Mutations in an antibody Fv against Chitinophaga GrpE

The antibody Fv covered a patch of Chitinophaga GrpE made up of the end of a helix, neighbouring strands and a glycine-containing loop. This surface presented acidic, basic and aromatic side chains alongside exposed backbone. Every structure and every statement about binding here came from computational prediction, not from measurement.

Target sequence: MDPLLTLHIRIINQVFELDKKTTAKPELLSLQRNIDRIKQHFEEAGYTILNPLGEPYRETRVDYEASITGDMAAEMEIVNVIKPVVYYTEGGQKSILQKGVVIAAAK

Starting Fv: VH: QVQLVQSGAEVKKPGASVKVSCKGSGYTFTSYSLHWVRQAPGQRLEWIGEIFLKPVYAKYNQKFKGRVTLTVDISASTAYMELSSLRSEDTAVYYCARASKWGALAIWGQGTLVTVSS VL: DVVMTQSPLSLPVTPGEPASISCRSSQSVVRSSGKNYLNWYLQKPGQSPQLLIYGVSNRASGVPDRFSGSGSGTDFTLKISRVEAEDVGVYYCMQEAYIPRTFGQGTKVEIK

Predicted complex (target, then binder):
């Protein structure tokens, strides 16, 4: 992988963590504006940062890796996201730059 | 034969919404993203956004933030662009276009005239 | 936003003569791959735009070899070696390196 893309993934992961921490605390709402602007810069440069939290778990998805917690059930959902799914698009070519790391559990 | 066929012309009042459809045929619909571009009378082409289909998500021109929504009905091979809170300056021809494997917009719909007048 | 500036905006030509259209971007359209993301479109009267050139110099399928593109970074040129009557319309450059994708003002080519 291009070293620059690797650096960008590391930065995106830190921005993702900041977003989670600031969203949980009302006193940090002013920081969310800066975080959103950083995310927008990556979006404009062709990155797509997807948070699958709350989506149904699908074994057929190739864009994240899941760990199961608790008992298996017919209906599973993503209950925690450790790393986001990151796509990179250049010249109409879309690639998975980072698979998401998620935790799924019975709904 | 690859085709994008759009819904017909619309006349709307300021403050209303419009939803333009774009039906793809002759190719595997989910294999390509779709773009939306508009052209006001006498103006340059203006990019609105792009919808990807695997998985489904959209990217937007921030100029339209909060007013445009791109959606898709995969079973109908049809994409939609909805523009809300219409203003007279939204009067334009709206195009859908399919990205090629090389990224460029190789296949264009016929255009949909949206007229916003009181 | 990346601003695309075309010159000239109006280009009357005599059939059989060459034509040249300039496009400048307000910032580089080169991405990490080293590729320049600059395309050219033709919009004939009453029609949807059609792709002529992608990636600076690659002709789209069915585009005659009298059309050629060149340039890099921020300065790009479309040339038509011998203009034909069917070439009339408005030519647009477009960058797709950054979101939003942006187009030039257009260059109207017409027979004089």
């Amino acid at each position: 992988m291009d070293p620059l893309l690797t650096l960008h993934i590391r930065i995106i992961n830190q921005v993702f963590e900041l977003d989670k921490k600031t969203t949980a605390k009302p006193e940090l709402l002013s920081l969310q504006r800066n975080i959103d602007r950083i995310k927008q810069h990556f979006e404009e440069a062709g990155y797509t940062i997807l948070n699958p939290l709350g989506e149904p778990y699908r074994e057929t998805r190739v864009d994240y890796e899941a760990s199961i917690t608790g008992d298996m059930a017919a209906e599973m959902e993503i209950v925690n996201v450790i790393k986001p799914v990151v796509y990179y698009t250049e010249g109409g070519q879309k690639s998975i730059l980072q698979k998401g790391v998620v935790i799924a559990a019975a709904k | 034969q690859v085709q994008l066929v759009q819904s017909g012309a619309e006349v709307k009042k300021p403050g209303a919404s419009v939803k333009v459809s774009c039906k793809g045929s002759g190719y595997t619909f989910t294999s390509y993203s779709l773009h939306w571009v508009r052209q006001a009378p006498g103006q340059r082409l203006e990019w609105i956004g792009e919808i990807f289909l695997k998985p489904v998500y959209a990217k937007y021109n921030q100029k339209f933030k909060g007013r445009v929504t791109l959606t898709v009905d995969i079973s109908a091979s049809t994409a939609y662009m909805e523009l809300s809170s219409l203003r007279s300056e939204d009067t334009a021809v709206y195009y859908c276009a399919r990205a090629s494997k090389w990224g460029a917009l190789a296949i264009w719909g016929q255009g949909t005239l949206v007229t916003v007048s009181s | 936003d990346v601003v695309m500036t075309q010159s000239p905006l109006s280009l009357p030509v005599t059939p059989g003569e060459p034509a040249s259209i300039s496009c400048r971007s307000s910032q580089s359209v080169v991405r990490s791959s080293g590729k320049n993301y600059l395309n050219w479109y033709l919009q004939k009267p009453g029609q949807s735009p059609q792709l002529l050139i992608y990636g600076v110099s690659n002709r789209a399928s069915g585009v005659p070899d009298r059309f050629s593109g060149s340039g890099s970074g921020t300065d790009f040129t479309l040339k038509i070696s011998r203009v034909e009557a069917e070439d009339v319309g408005v030519y647009y450059c477009m960058q797709e390196a950054y979101i939003p994708r942006t187009f030039g003002q257009g260059t109207k080519v017409e027979i004089k």

Residues were numbered sequentially along each chain, not by an antibody scheme. Each candidate carried one mutation and was compared with the template, the best design up to that point.

1. Heavy-chain Phe52Asp, in CDR-H2, greatly increased predicted affinity. The phenylalanine had rested against target Lys94, whereas the aspartate formed a salt bridge with it, and this charge pairing probably drove the gain. Nearby, heavy-chain Tyr57 gained a hydrogen bond and packing with target Glu43, while heavy-chain Lys59 lost its polar contacts with that residue. The candidate became the template.

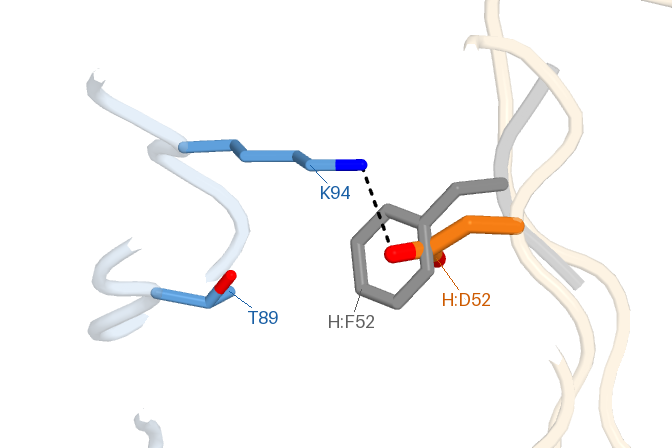
Heavy-chain Phe52Asp beside target Thr89 and Lys94, with the old side chain gray, the new one orange and target residues blue. Each close-up shows one of several predicted models, with close polar atoms joined by dashes; some don't hold up in repeat predictions, and the text doesn't count them.

2. Light-chain Arg31Asp, in CDR-L1, had a strongly negative predicted effect. The arginine had hydrogen-bonded to target Tyr88 and the backbone of target Ala45 while lying against target Glu90. The candidate could not be placed reliably, so its contacts were unknown, but a short acidic side chain would plausibly miss those partners and repel the glutamate.

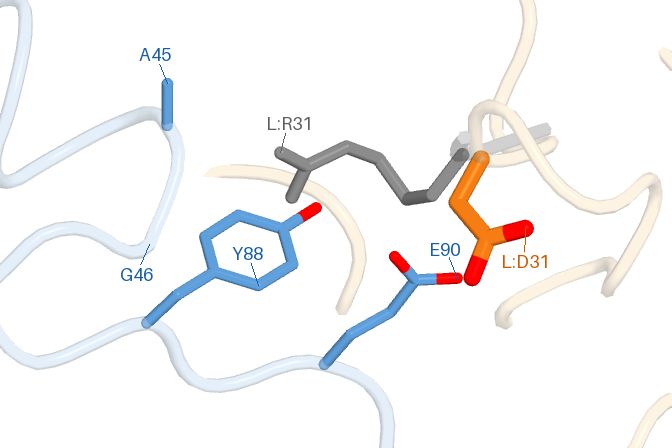
Light-chain Arg31Asp overlaid on the template's pose, with target Ala45, Gly46, Tyr88 and Glu90.

3. With heavy-chain Pro55Asn, in CDR-H2, predicted affinity was much lower. The proline had packed against target Tyr87, and the mutant gave no dependable binding geometry. A flexible, polar asparagine may have sacrificed both that nonpolar contact and the loop shape set by proline.

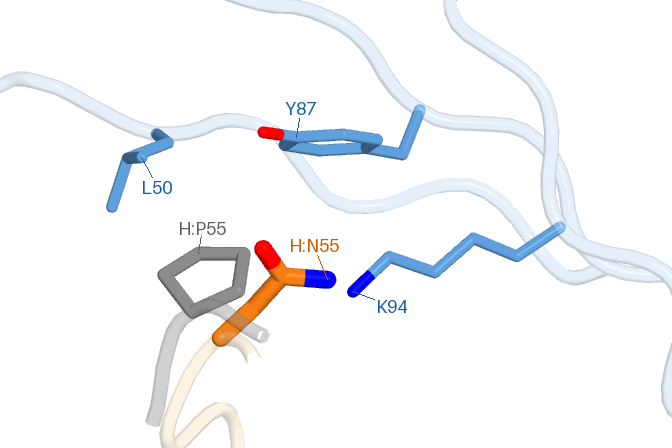
Heavy-chain Pro55Asn overlaid on the template's pose, with target Leu50, Tyr87 and Lys94.

4. Heavy-chain Tyr57Asn, also in CDR-H2, decreased predicted affinity. The tyrosine had spanned target Glu43, Thr48 and Leu50 and hydrogen-bonded to the glutamate. Asparagine only grazed the latter two, and heavy-chain Lys59 lost its packing against target Glu43. The smaller side chain apparently covered too little of this surface.

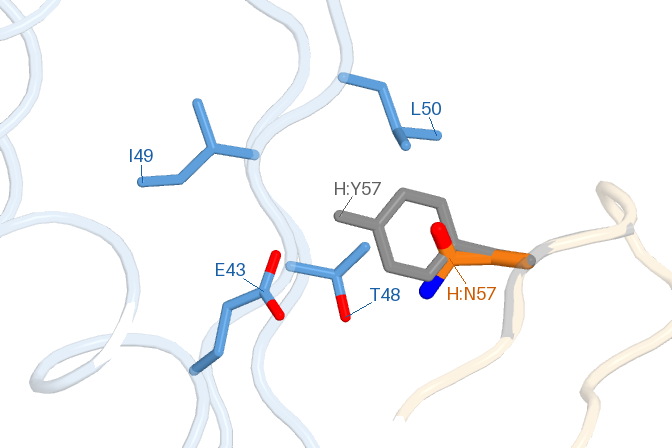
Heavy-chain Tyr57Asn with target Glu43, Thr48, Ile49 and Leu50.

5. Light-chain Arg31His lowered predicted affinity sharply. The modelled placement was too uncertain to show what became of arginine's contacts with target Ala45, Tyr88 and Glu90. Histidine, shorter and mostly neutral, probably lacked the reach and charge suited to this site.

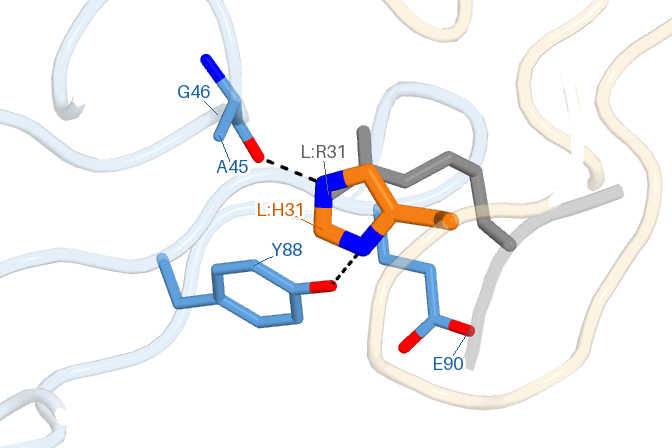
Light-chain Arg31His with target Ala45, Gly46, Tyr88 and Glu90.

6. The predicted effect of light-chain Tyr37Val, in CDR-L1, was large and negative. Tyrosine had hydrogen-bonded to target Glu90 and pressed against both it and target Gly91. Valine kept only a marginal contact with the glycine, suggesting that the ring, its hydroxyl or both were needed to hold the target loop.

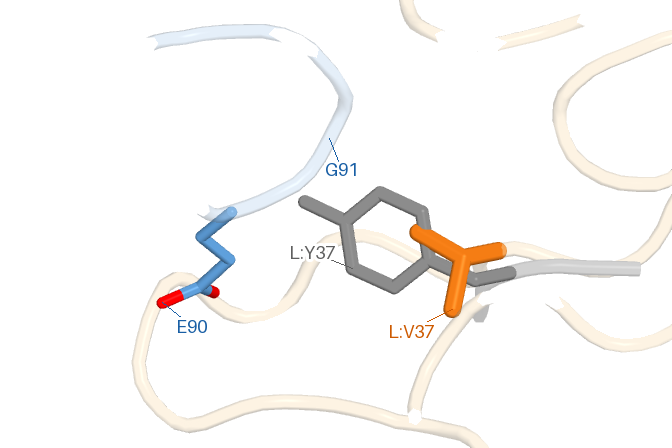
Light-chain Tyr37Val beside target Glu90 and Gly91.

7. Light-chain Glu96Asn, in CDR-L3, gave higher predicted affinity. The glutamate had made no stable target contact, and asparagine merely brushed target Gly91. Elsewhere, light-chain Ser32 gained a backbone hydrogen bond to target Glu90, and heavy-chain Lys101 lost one to target Gln93. These contacts did not clearly explain the gain, although removing a negative charge near the loop bearing target Glu90 may have helped. The mutation was carried forward.

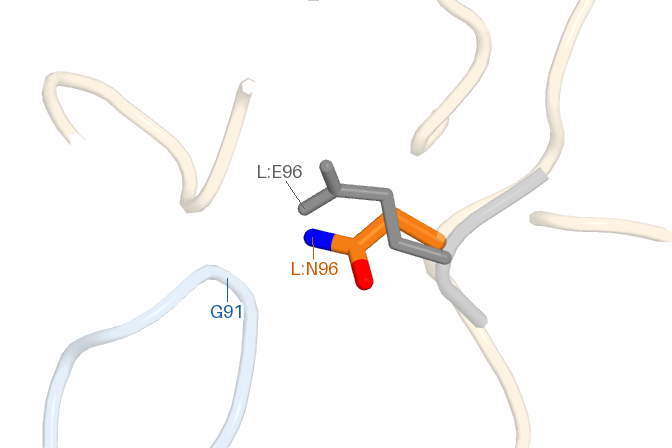
Light-chain Glu96Asn near target Gly91.

8. Light-chain Arg31Lys left predicted affinity essentially unchanged. Lysine preserved the hydrogen bond to the target Ala45 backbone and the packing against target Glu90, but not the bond to target Tyr88. A long, positively charged side chain therefore seemed to matter more than that bond. The template retained arginine.

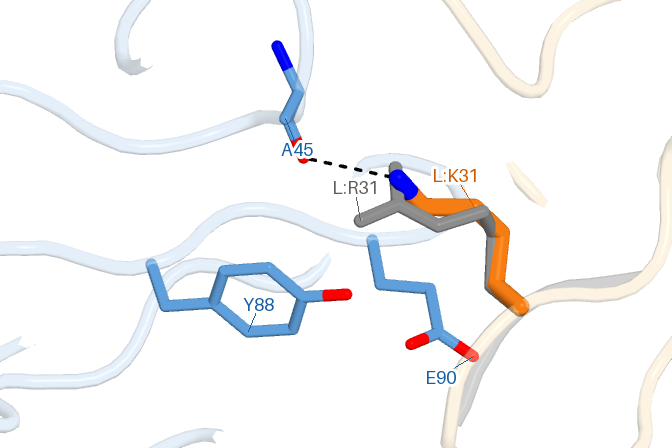
Light-chain Arg31Lys with target Ala45, Tyr88 and Glu90.

9. For heavy-chain Tyr57Ala, the predicted effect was negative. Tyrosine's contacts with target Glu43, Thr48 and Leu50 dwindled to a faint touch on the threonine. Because a small nonpolar residue lost ground just as a small polar one had, the large ring was probably the useful feature.

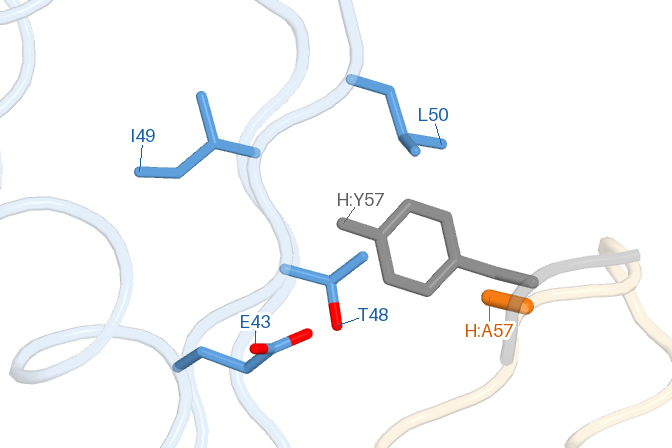
Heavy-chain Tyr57Ala with target Glu43, Thr48, Ile49 and Leu50.

10. Heavy-chain Lys101Ser, in CDR-H3, had a neutral predicted effect. Neither the lysine in this template nor the serine engaged the target consistently, which fitted the indifference to size and charge. The mutation was not adopted.

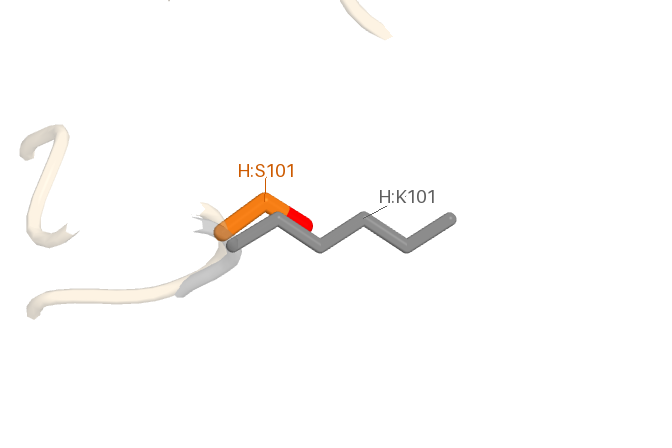
Heavy-chain Lys101Ser, with no target residue near enough to be drawn.

11. With heavy-chain Gly103Ser, in CDR-H3, predicted affinity decreased. Glycine had formed a backbone-to-backbone hydrogen bond with target Gly91, whereas serine only packed against it. Light-chain Ser32 and Ser33 also lost their backbone hydrogen bonds to target Glu90. Even a small side chain appeared to disturb the close fit of the target loop.

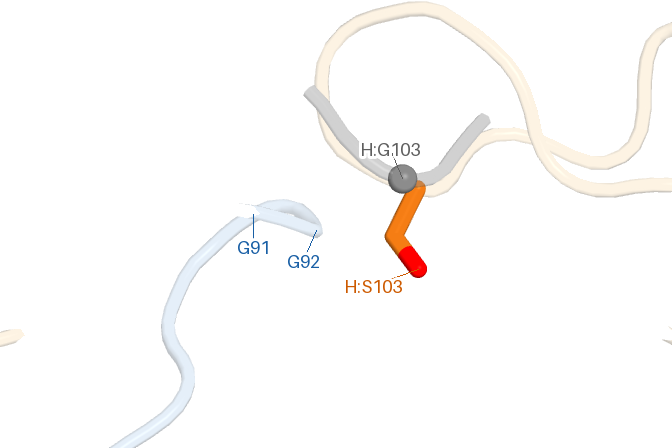
Heavy-chain Gly103Ser beside target Gly91 and Gly92.

12. Light-chain Ile99Val, in CDR-L3, made no appreciable difference to predicted affinity. Both residues lay against target Glu44 and shared a backbone hydrogen bond with it, so isoleucine's extra carbon seemed dispensable. Heavy-chain Lys59 gained a bond to the target Glu43 backbone, and light-chain Arg31 gained packing against target Ala45, without evident benefit. Isoleucine stayed in the template.

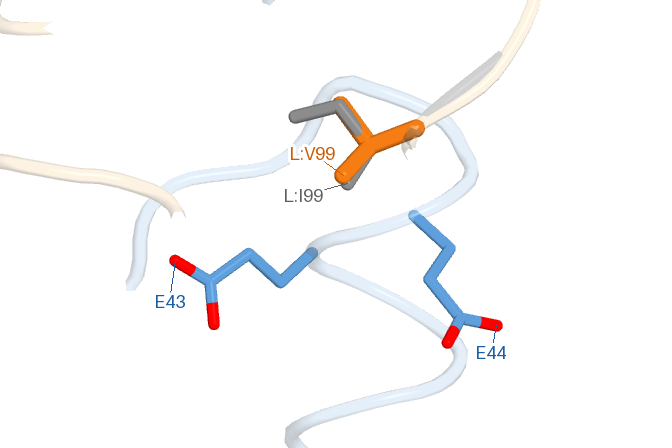
Light-chain Ile99Val with target Glu43 and Glu44.

13. Light-chain Ser32Ile, in CDR-L1, had a positive predicted effect. Isoleucine gave up serine's side-chain hydrogen bond to target Glu90, kept the backbone one, and settled against target Asp2, Leu4, Leu5 and Tyr88. Burying this largely hydrophobic patch probably outweighed the lost bond. The adjacent light-chain Arg31 exchanged its bond to target Tyr88 for packing against target Ala45. This candidate replaced the template.

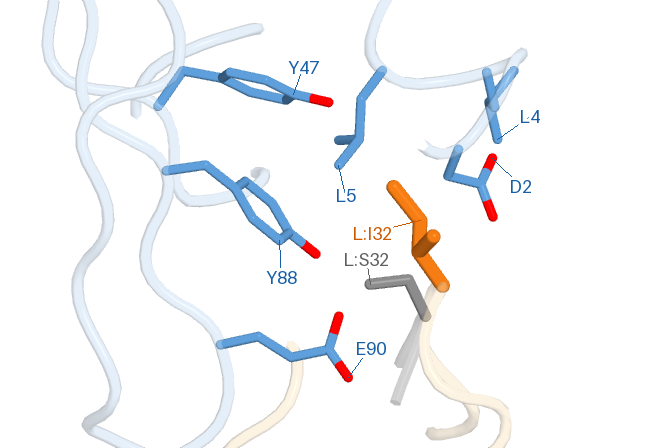
Light-chain Ser32Ile among target Asp2, Leu4, Leu5, Tyr47, Tyr88 and Glu90.

14. Heavy-chain Gly103Tyr resulted in lower predicted affinity. Tyrosine lay against target Gly91 and Gly92 but, like serine, lost glycine's backbone hydrogen bond. A new backbone bond between heavy-chain Trp102 and target Gly91 did not compensate, nor did added contacts from heavy-chain Tyr57 and Lys59 to target Glu43. The position seemed best suited to having no side chain.

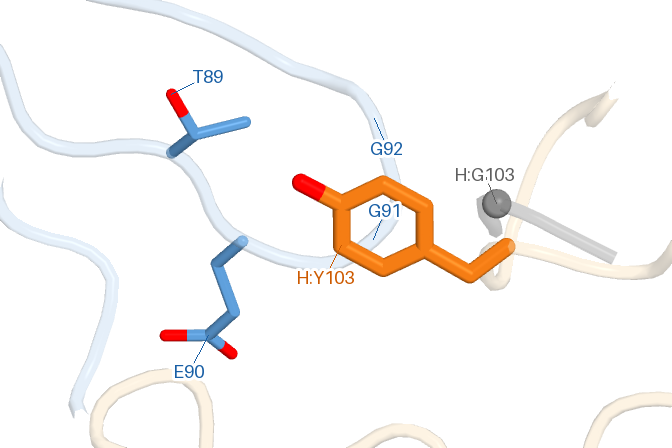
Heavy-chain Gly103Tyr with target Thr89, Glu90, Gly91 and Gly92.

15. Light-chain Ser33Asn, in CDR-L1, caused a large decrease in predicted affinity. Asparagine kept both of serine's hydrogen bonds to target Glu90 and added packing. Among several shifts nearby, however, light-chain Tyr37 lost its bond to that glutamate, and light-chain Ile32 lost its packing against target Tyr88. The longer side chain may have upset the arrangement of its neighbours.

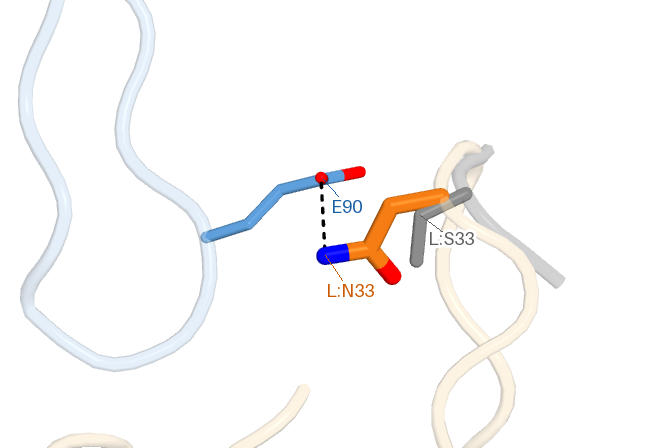
Light-chain Ser33Asn beside target Glu90.

16. After heavy-chain Trp102His, in CDR-H3, predicted affinity was about the same. Tryptophan had only skimmed target Gly91 and Gly92, and histidine skimmed just the former, so neither ring appeared to contribute much. Heavy-chain Lys101 regained its backbone bond to target Gln93. The template was unchanged.

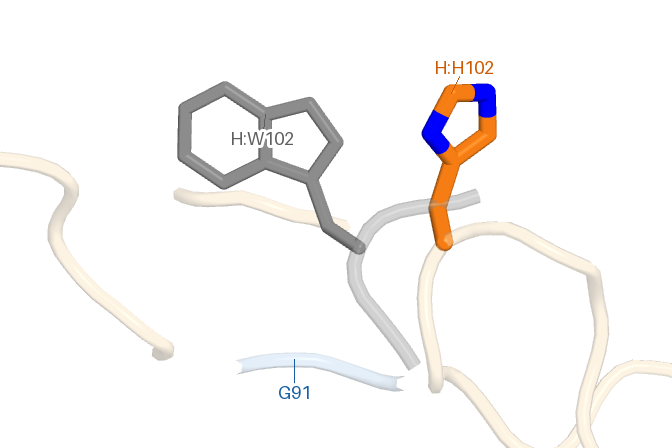
Heavy-chain Trp102His near target Gly91.

17. The predicted effect of light-chain Ser33Thr was negligible. Threonine kept both hydrogen bonds to target Glu90 and packed against it, this time without costing light-chain Tyr37 its bond. A compact hydroxyl side chain apparently fitted where the amide had not. Serine was retained.

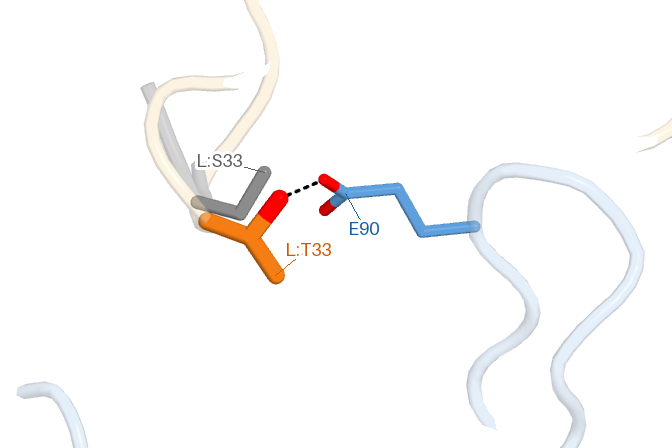
Light-chain Ser33Thr beside target Glu90.

The best design overall was candidate 13, which combined heavy-chain Phe52Asp with light-chain Glu96Asn and Ser32Ile. Its predicted affinity was much higher than that of the starting Fv, and its interface was modelled with confidence.

Final Fv: VH: QVQLVQSGAEVKKPGASVKVSCKGSGYTFTSYSLHWVRQAPGQRLEWIGEIDLKPVYAKYNQKFKGRVTLTVDISASTAYMELSSLRSEDTAVYYCARASKWGALAIWGQGTLVTVSS VL: DVVMTQSPLSLPVTPGEPASISCRSSQSVVRISGKNYLNWYLQKPGQSPQLLIYGVSNRASGVPDRFSGSGSGTDFTLKISRVEAEDVGVYYCMQNAYIPRTFGQGTKVEIK

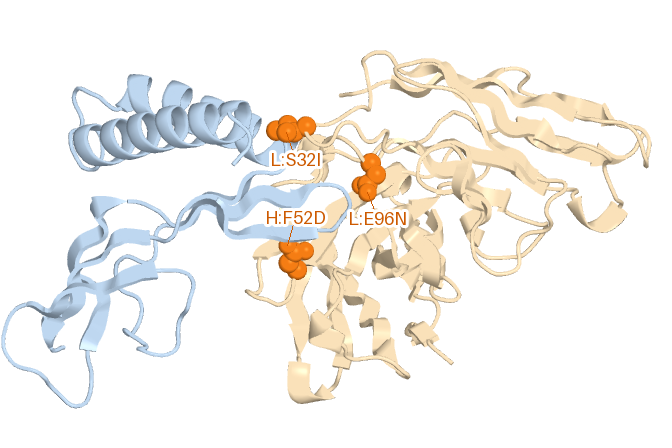
The final complex, with the target pale blue, the Fv pale orange and side chains that differ from the start as orange spheres.

Taken together, the predictions favored a binder that closely surrounded target Glu90 and Gly91. On the light chain, this meant arginine or lysine at 31, serine or threonine at 33, and tyrosine at 37. They also favored a hydrophobic isoleucine at light-chain 32, reaching target Leu4, Leu5 and Tyr88, and neutral asparagine over glutamate at light-chain 96. On the heavy chain, the preferences were aspartate at 52 opposite target Lys94, proline at 55 against target Tyr87, a tyrosine ring at 57 over target Thr48 and Leu50, and glycine at 103 for backbone pairing with target Gly91. Light-chain 99 and heavy-chain 101 and 102 each tolerated the one substitution tried. The predictions disfavored aspartate or histidine at light-chain 31, asparagine at light-chain 33 or heavy-chain 55, smaller replacements for either of these tyrosines, and an added side chain at heavy-chain 103.